Mutational analysis of a minibinder against a DUF1829 domain-containing protein

The target was a DUF1829 domain-containing protein from Limosilactobacillus.

Target sequence: MFVNNMFMLSSPNTTNVFLDDLKLFFETNNIRATQSVSFLGNSDLSHKFDFLISGFKDIPTRLIKTLSVSRNDSVFAKSILTDITQTRLIRDGLTKYYVFINDCSKENTKVHVNPDIITLFNQNDIIPVKYSERNKFVKELAV

Starting minibinder sequence: MSRRKLTMREAEKYAREFAKERGIDNIDFPFSDDDEYPDTLVIYDLDSGKTVGSIRRTGELFDENKHLLENLLQ

Structure prediction before any mutation:
Amino acid sequence: MFVNNMFMLSSPNTTNVFLDDLKLFFETNNIRATQSVSFLGNSDLSHKFDFLISGFKDIPTRLIKTLSVSRNDSVFAKSILTDITQTRLIRDGLTKYYVFINDCSKENTKVHVNPDIITLFNQNDIIPVKYSERNKFVKELAV
Amino acid sequence: MSRRKLTMREAEKYAREFAKERGIDNIDFPFSDDDEYPDTLVIYDLDSGKTVGSIRRTGELFDENKHLLENLLQ
Repeated sequence: MFVNNMFMLSSPNTTNVFLDDLKLFFETNNIRATQSVSFLGNSDLSHKFDFLISGFKDIPTRLIKTLSVSRNDSVFAKSILTDITQTRLIRDGLTKYYVFINDCSKENTKVHVNPDIITLFNQNDIIPVKYSERNKFVKELAV
Repeated sequence: MSRRKLTMREAEKYAREFAKERGIDNIDFPFSDDDEYPDTLVIYDLDSGKTVGSIRRTGELFDENKHLLENLLQ
């Protein structure tokens, strides 16, 4: 008996579920975020972020990407680093970059995050935020 | 019957003109494509931290309350 892969197209869409959870977290905590933003570079390549939180005065614009824990998360982390590095080339002004890392299962069980990814982001002025520790960041994101 | 859209470069030009006309010196204008801002360049005033307008690529220029001001492709 062969399983039709067409209904398996809804295979775990963990990125969309995490984005919905993060959107709800922002809304619940009065964090005003614009979803699904991009910036046009000097070439035709756009640089996408999952959320933007507008800056003002001395408060930087906060640009947010997401990362799920997976077998390939180191590859995705390096891709994020490249994208942020290229975004820095075209942005003037005060900007902070965050990566929200989905370290939680549906059952609120924490998943181990590769510490090399945390080190990579910290070394490159990118703020890694484990989703399980998200409440530590409410004050700085809510402004 | 072809429907021309603003290029992203054109939308950025109009966003800068919009800001200049309103005396807003410090803006940010990311391109958004979500349910709230479909195919839209959103204009933020970085001195107040507020959205001051938006430009849909079909030409509609909106104020901060999403009231239509004009169509840039008329």

However plausible they seem, the structures and binding effects described here were computed, and none was measured.

The first variant combined two binder mutations, Glu12 to Leu and Asp34 to Asn, and the modelled interface improved. In the first helix, Glu12 had only grazed target Leu40, whereas leucine packed against it in a hydrophobic pairing. Loop residue Asn34 gave up the aspartate's packing against target Gln35 and its hydrogen bond to that residue's backbone. The contacts of binder Met8, Ser32 and Tyr44 also shifted, with Tyr44 now hydrogen bonding to the backbone of target Gly55 instead of to Thr34. Neither mutation could be credited alone, and both were carried forward in the new parent.

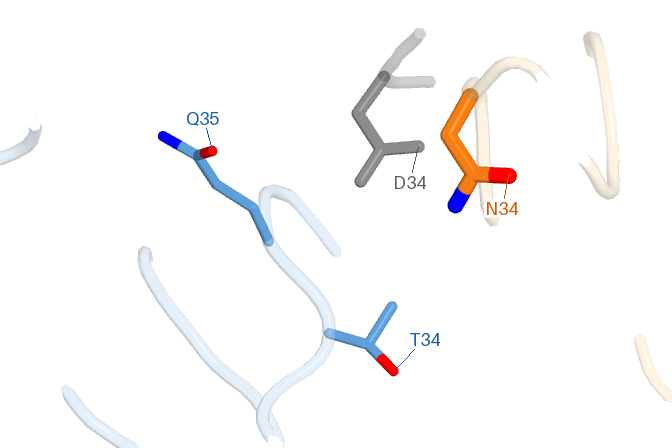
Asp34 to Asn beside target Thr34 and Gln35, with the old side chain in gray, the new one in orange and target residues in blue. These views use one predicted model apiece and draw its polar contacts as dashes; the text follows the consensus of the predictions, so the two can differ.

Mutating Gly49 to Phe made the modelled interface deteriorate sharply. The glycine, in the binder's second strand, had lain at the edge of target Phe56, and the variant could not be placed reliably on the target. The position may lack room for a ring, or may need the backbone freedom of glycine.

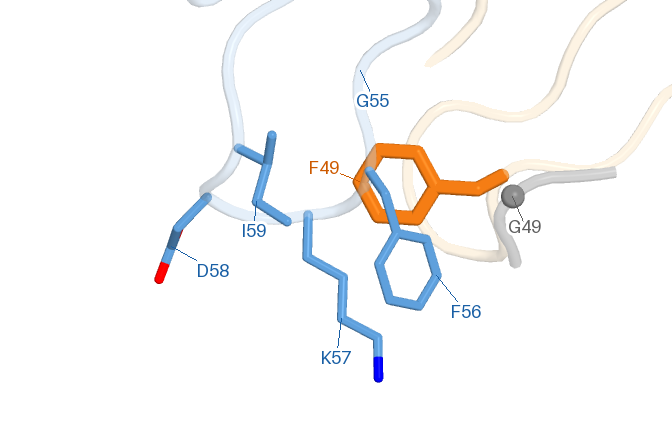
Gly49 to Phe, with the variant laid onto the parent's pose near target Gly55, Phe56 and Lys57.

With Arg9 to Asn, in the first helix, the modelled interface deteriorated. Arginine had rested against target Leu40 and formed a salt bridge with target Asp44. No dependable binding pose emerged for the variant, but a short, neutral amide would be unlikely to fill both roles.

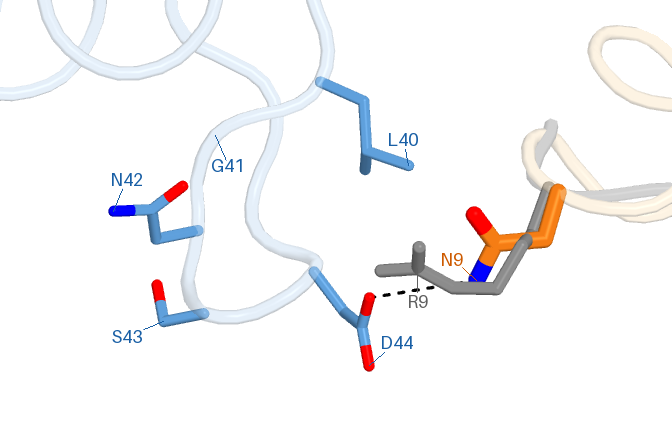
Arg9 to Asn beside the target segment from Leu40 to Asp44.

Met8 to Lys, at the adjacent helical position, improved the modelled interface. Methionine had packed against target Leu40 and Ser46; lysine kept the Leu40 contact and hydrogen bonded to Ser46, suggesting that the site suits an aliphatic chain with a polar tip. Binder Arg9 also gained a hydrogen bond to the backbone of target Gly41, although binder Leu12 ceased to pack against Leu40. This variant became the parent.

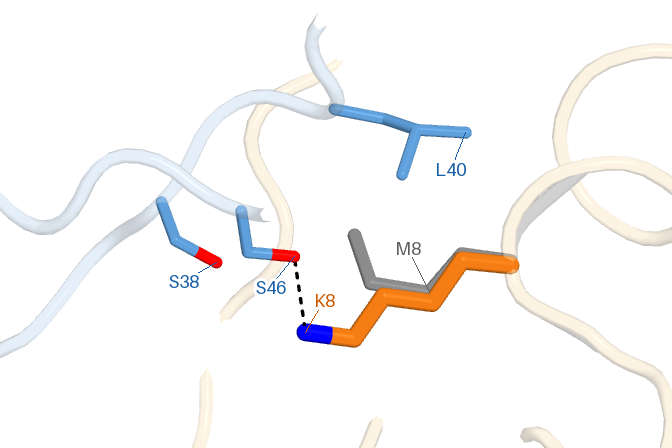
Met8 to Lys with target Ser38, Leu40 and Ser46.

When Tyr44 to Gln was paired with Asp47 to Lys, the modelled interface deteriorated severely. Tyr44, in the binder's first strand, had lain against target Ser54 while hydrogen bonding to the Gly55 backbone, and glutamine did neither. Loop position 47 only brushed target Phe56 and Lys57 with either side chain. The contacts pointed to the loss of tyrosine, though an effect of reversing the charge near Lys57 could not be excluded.

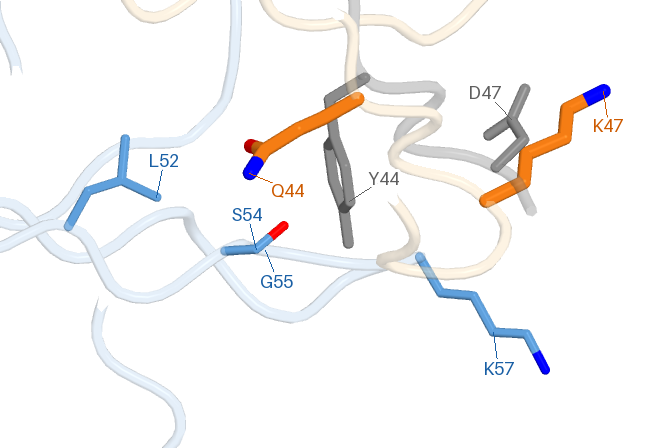
Tyr44 to Gln and Asp47 to Lys with target Leu52, Ser54, Gly55 and Lys57.

Tyr44 to Phe caused a large deterioration of the modelled interface. The ring still packed against target Ser54, but the hydrogen bond to the Gly55 backbone was gone. Because the two residues differ only by a hydroxyl, that group appeared to be an important anchor. Binder Leu12 regained its packing against target Leu40, as in the preceding variant, without making up the loss.

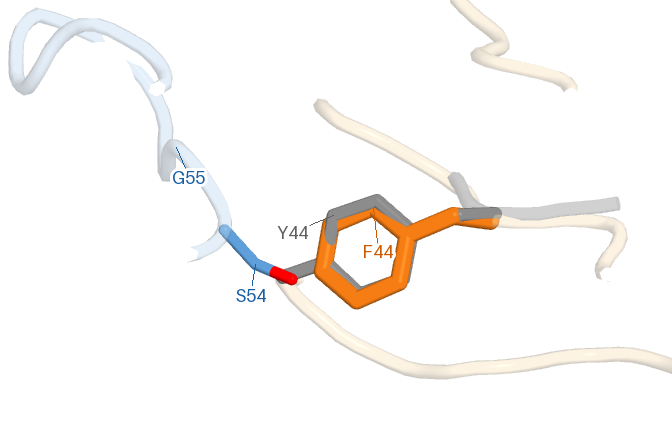
Tyr44 to Phe beside target Ser54 and Gly55.

The next variant carried Arg9 to Trp, and its modelled interface deteriorated. Tryptophan preserved the packing against target Leu40 but lost the hydrogen bond to the Gly41 backbone and the salt bridge with Asp44. Hydrophobic bulk was apparently no substitute for the charged end of arginine.

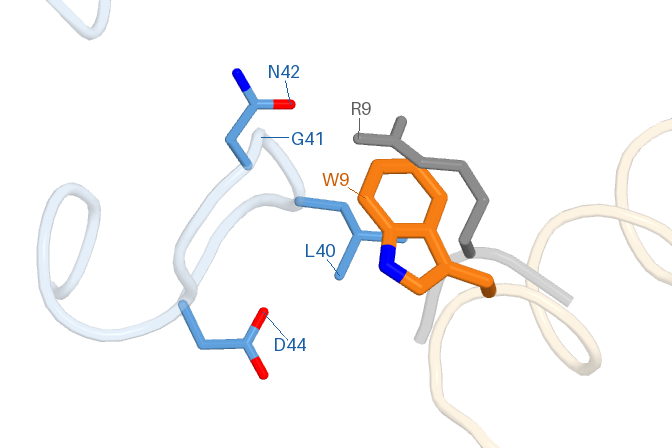
Arg9 to Trp with target Leu40, Gly41, Asn42 and Asp44.

Changing Asp28 to Gln, in a binder loop, also led the modelled interface to deteriorate. The aspartate's salt bridge with target Arg91 gave way to hydrogen bonds with target Ser54, Thr61 and Arg91. The charge pair seemed to be worth more than this wider set of neutral interactions.

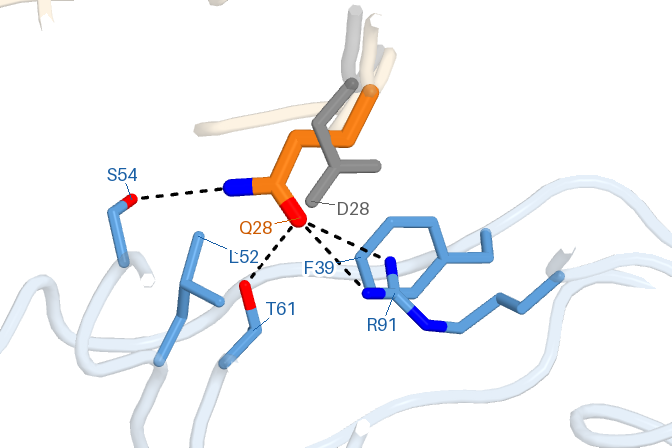
Asp28 to Gln among target Phe39, Leu52, Ser54, Thr61 and Arg91.

On mutation of Lys8 to His, the modelled interface deteriorated. Histidine scarcely reached target Leu40 and Ser46, both of which lysine had engaged, and binder Arg9 lost its hydrogen bond to target Gly41. The shorter, stiffer side chain probably could not span the site.

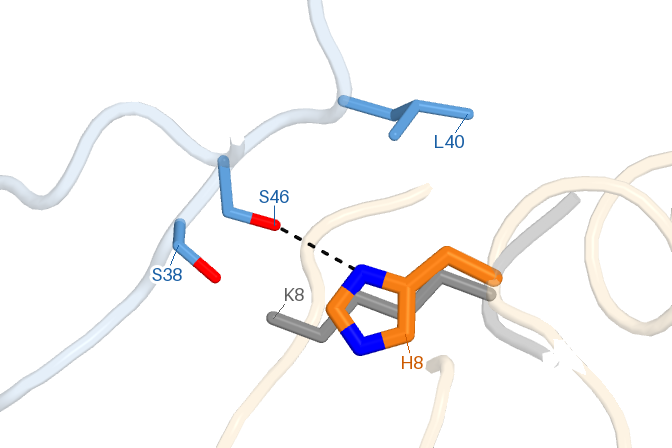
Lys8 to His with target Ser38, Leu40 and Ser46.

Two loop mutations, Asp28 to Trp and Ser48 to Tyr, together made the modelled interface deteriorate greatly. In the parent, Asp28 had paired with target Arg91, while Ser48 had made only glancing contact with target Phe56. The variant's pose was too uncertain for new contacts to be assigned. Removing the salt bridge plausibly contributed, but either bulky ring could also have interfered.

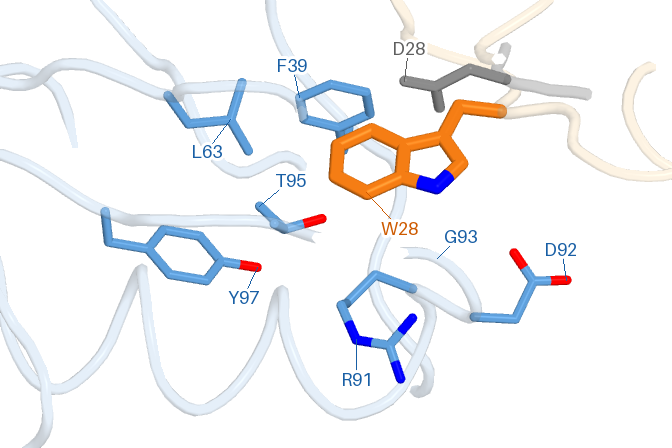
Asp28 to Trp with target residues including Phe39, Leu63, Arg91 and Tyr97.

Phe31 to Ser brought a steep deterioration of the modelled interface. This binder loop residue had shared a backbone hydrogen bond with target Ser38, and the variant had no trustworthy pose. Serine could in principle make the same bond, so that contact did not explain the result. The ring may have helped hold the loop in shape.

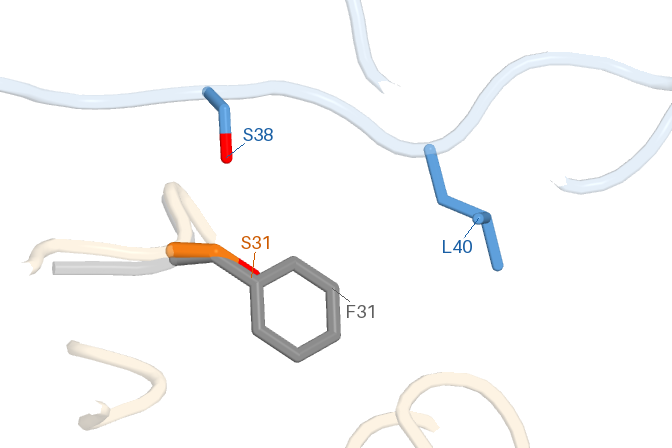
Phe31 to Ser near target Ser38 and Leu40.

Arg9 to Asn was then repeated in the parent containing Lys8, where the modelled interface deteriorated strongly. Asparagine still lay against target Leu40 but had neither the hydrogen bond to Gly41 nor the salt bridge with Asp44. As with tryptophan, packing alone seemed insufficient.

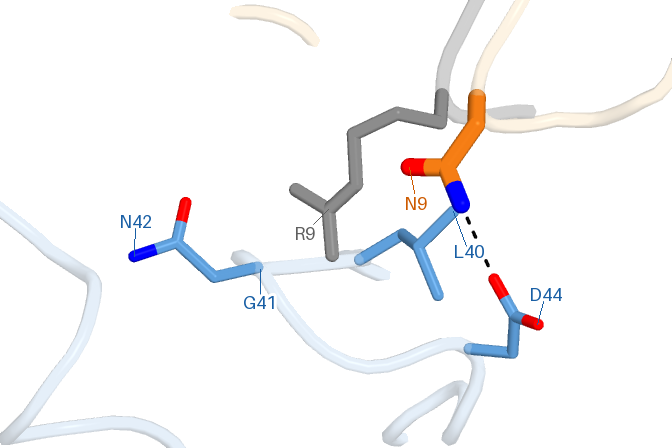
Arg9 to Asn with target Leu40, Gly41, Asn42 and Asp44.

With Tyr44 to His, the modelled interface deteriorated substantially. Histidine only skimmed target Leu52 and Ser54 and made no bond to Gly55. Taken with glutamine and phenylalanine, this suggested that the position needed both a ring against Ser54 and a donor long enough to reach the target backbone.

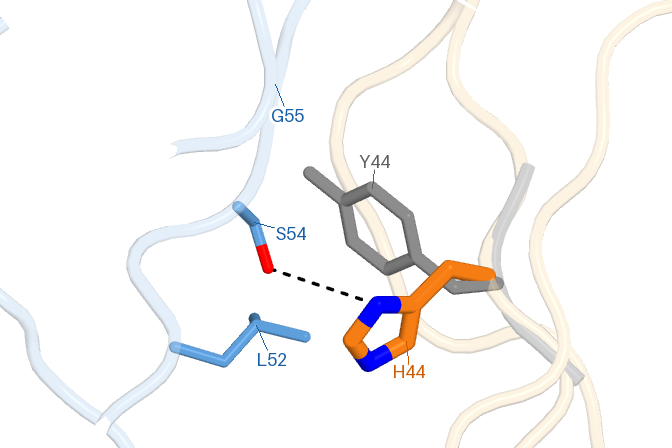
Tyr44 to His beside target Leu52, Ser54 and Gly55.

Arg9 to Lys made the modelled interface deteriorate. Lysine retained the salt bridge with target Asp44 but lost the Leu40 packing and the hydrogen bond to Gly41. Charge alone therefore seemed insufficient too, and of the residues tried here only arginine combined all these interactions.

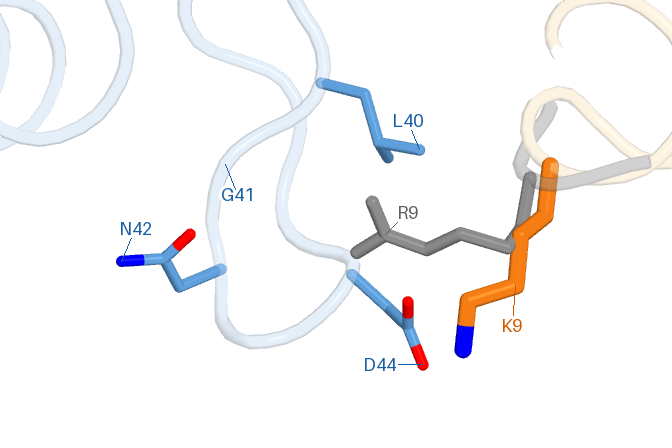
Arg9 to Lys with target Leu40, Gly41, Asn42 and Asp44.

Ser32 to Val, in a binder loop, greatly improved the modelled interface. Serine had sat loosely beside target Thr34, Ser36 and Val37, whereas valine packed against Thr34 and Val37. Its branched, nonpolar side chain presumably matched their methyl groups. Binder Leu12 also resumed packing against target Leu40, and the variant became the parent.

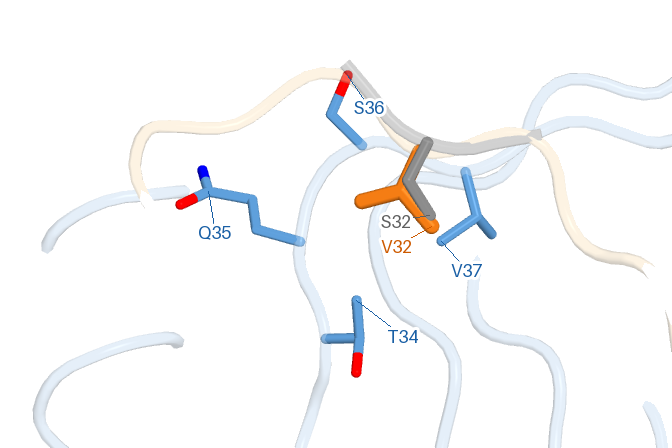
Ser32 to Val beside target Thr34, Gln35, Ser36 and Val37.

Asp33 to Gln left the modelled interface essentially unchanged. Both residues hydrogen bonded to target Ser36 through the binder's backbone, which probably explained the tolerance for a different side chain. Binder Val32 lost its packing against target Val37, and the parent was retained.

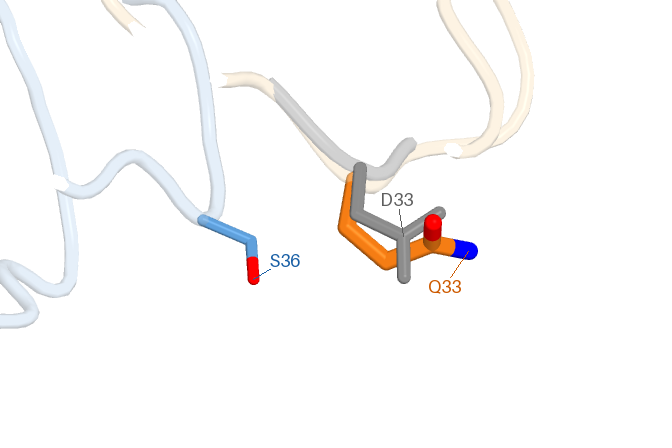
Asp33 to Gln beside target Ser36.

The best design overall thus carried Met8 to Lys, Glu12 to Leu, Ser32 to Val and Asp34 to Asn. Its interface was confidently modelled and greatly improved over that of the starting design.

Final sequence: MSRRKLTKREALKYAREFAKERGIDNIDFPFVDNDEYPDTLVIYDLDSGKTVGSIRRTGELFDENKHLLENLLQ

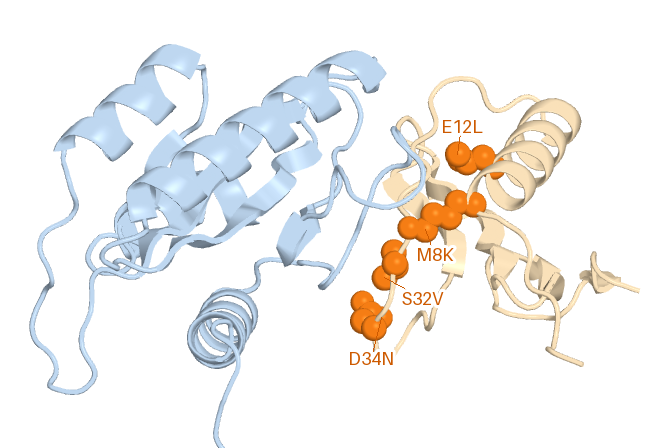
The final complex, with the target in pale blue, the binder in pale orange and side chains that differ from the start as orange spheres.

For this target, the predictions favored a binder helix that gathered Lys8, Arg9 and Leu12 around target Leu40. Long, positively charged side chains did best at positions 8 and 9, although the polar contacts they made in earlier parents were not evident in the final model. In the binder loop, the preference was for an acid at position 28 opposite target Arg91, phenylalanine at 31, and a small branched hydrophobic residue at 32 against target Thr34 and Val37. The backbone at positions 31 and 33 paired with target Ser38 and Ser36, respectively. Position 44 called for tyrosine, with its ring on target Ser54 and its hydroxyl at the Gly55 backbone. Binder Pro30, against target Phe39 and Leu52, and binder Leu46, against target Gly55 and Lys57, also formed part of the interface but were never varied. The predictions argued against neutralizing either salt bridge, putting a bulky ring at binder Gly49, or making seemingly conservative exchanges, such as Tyr44 to Phe and Arg9 to Lys, that kept only part of a residue's chemistry.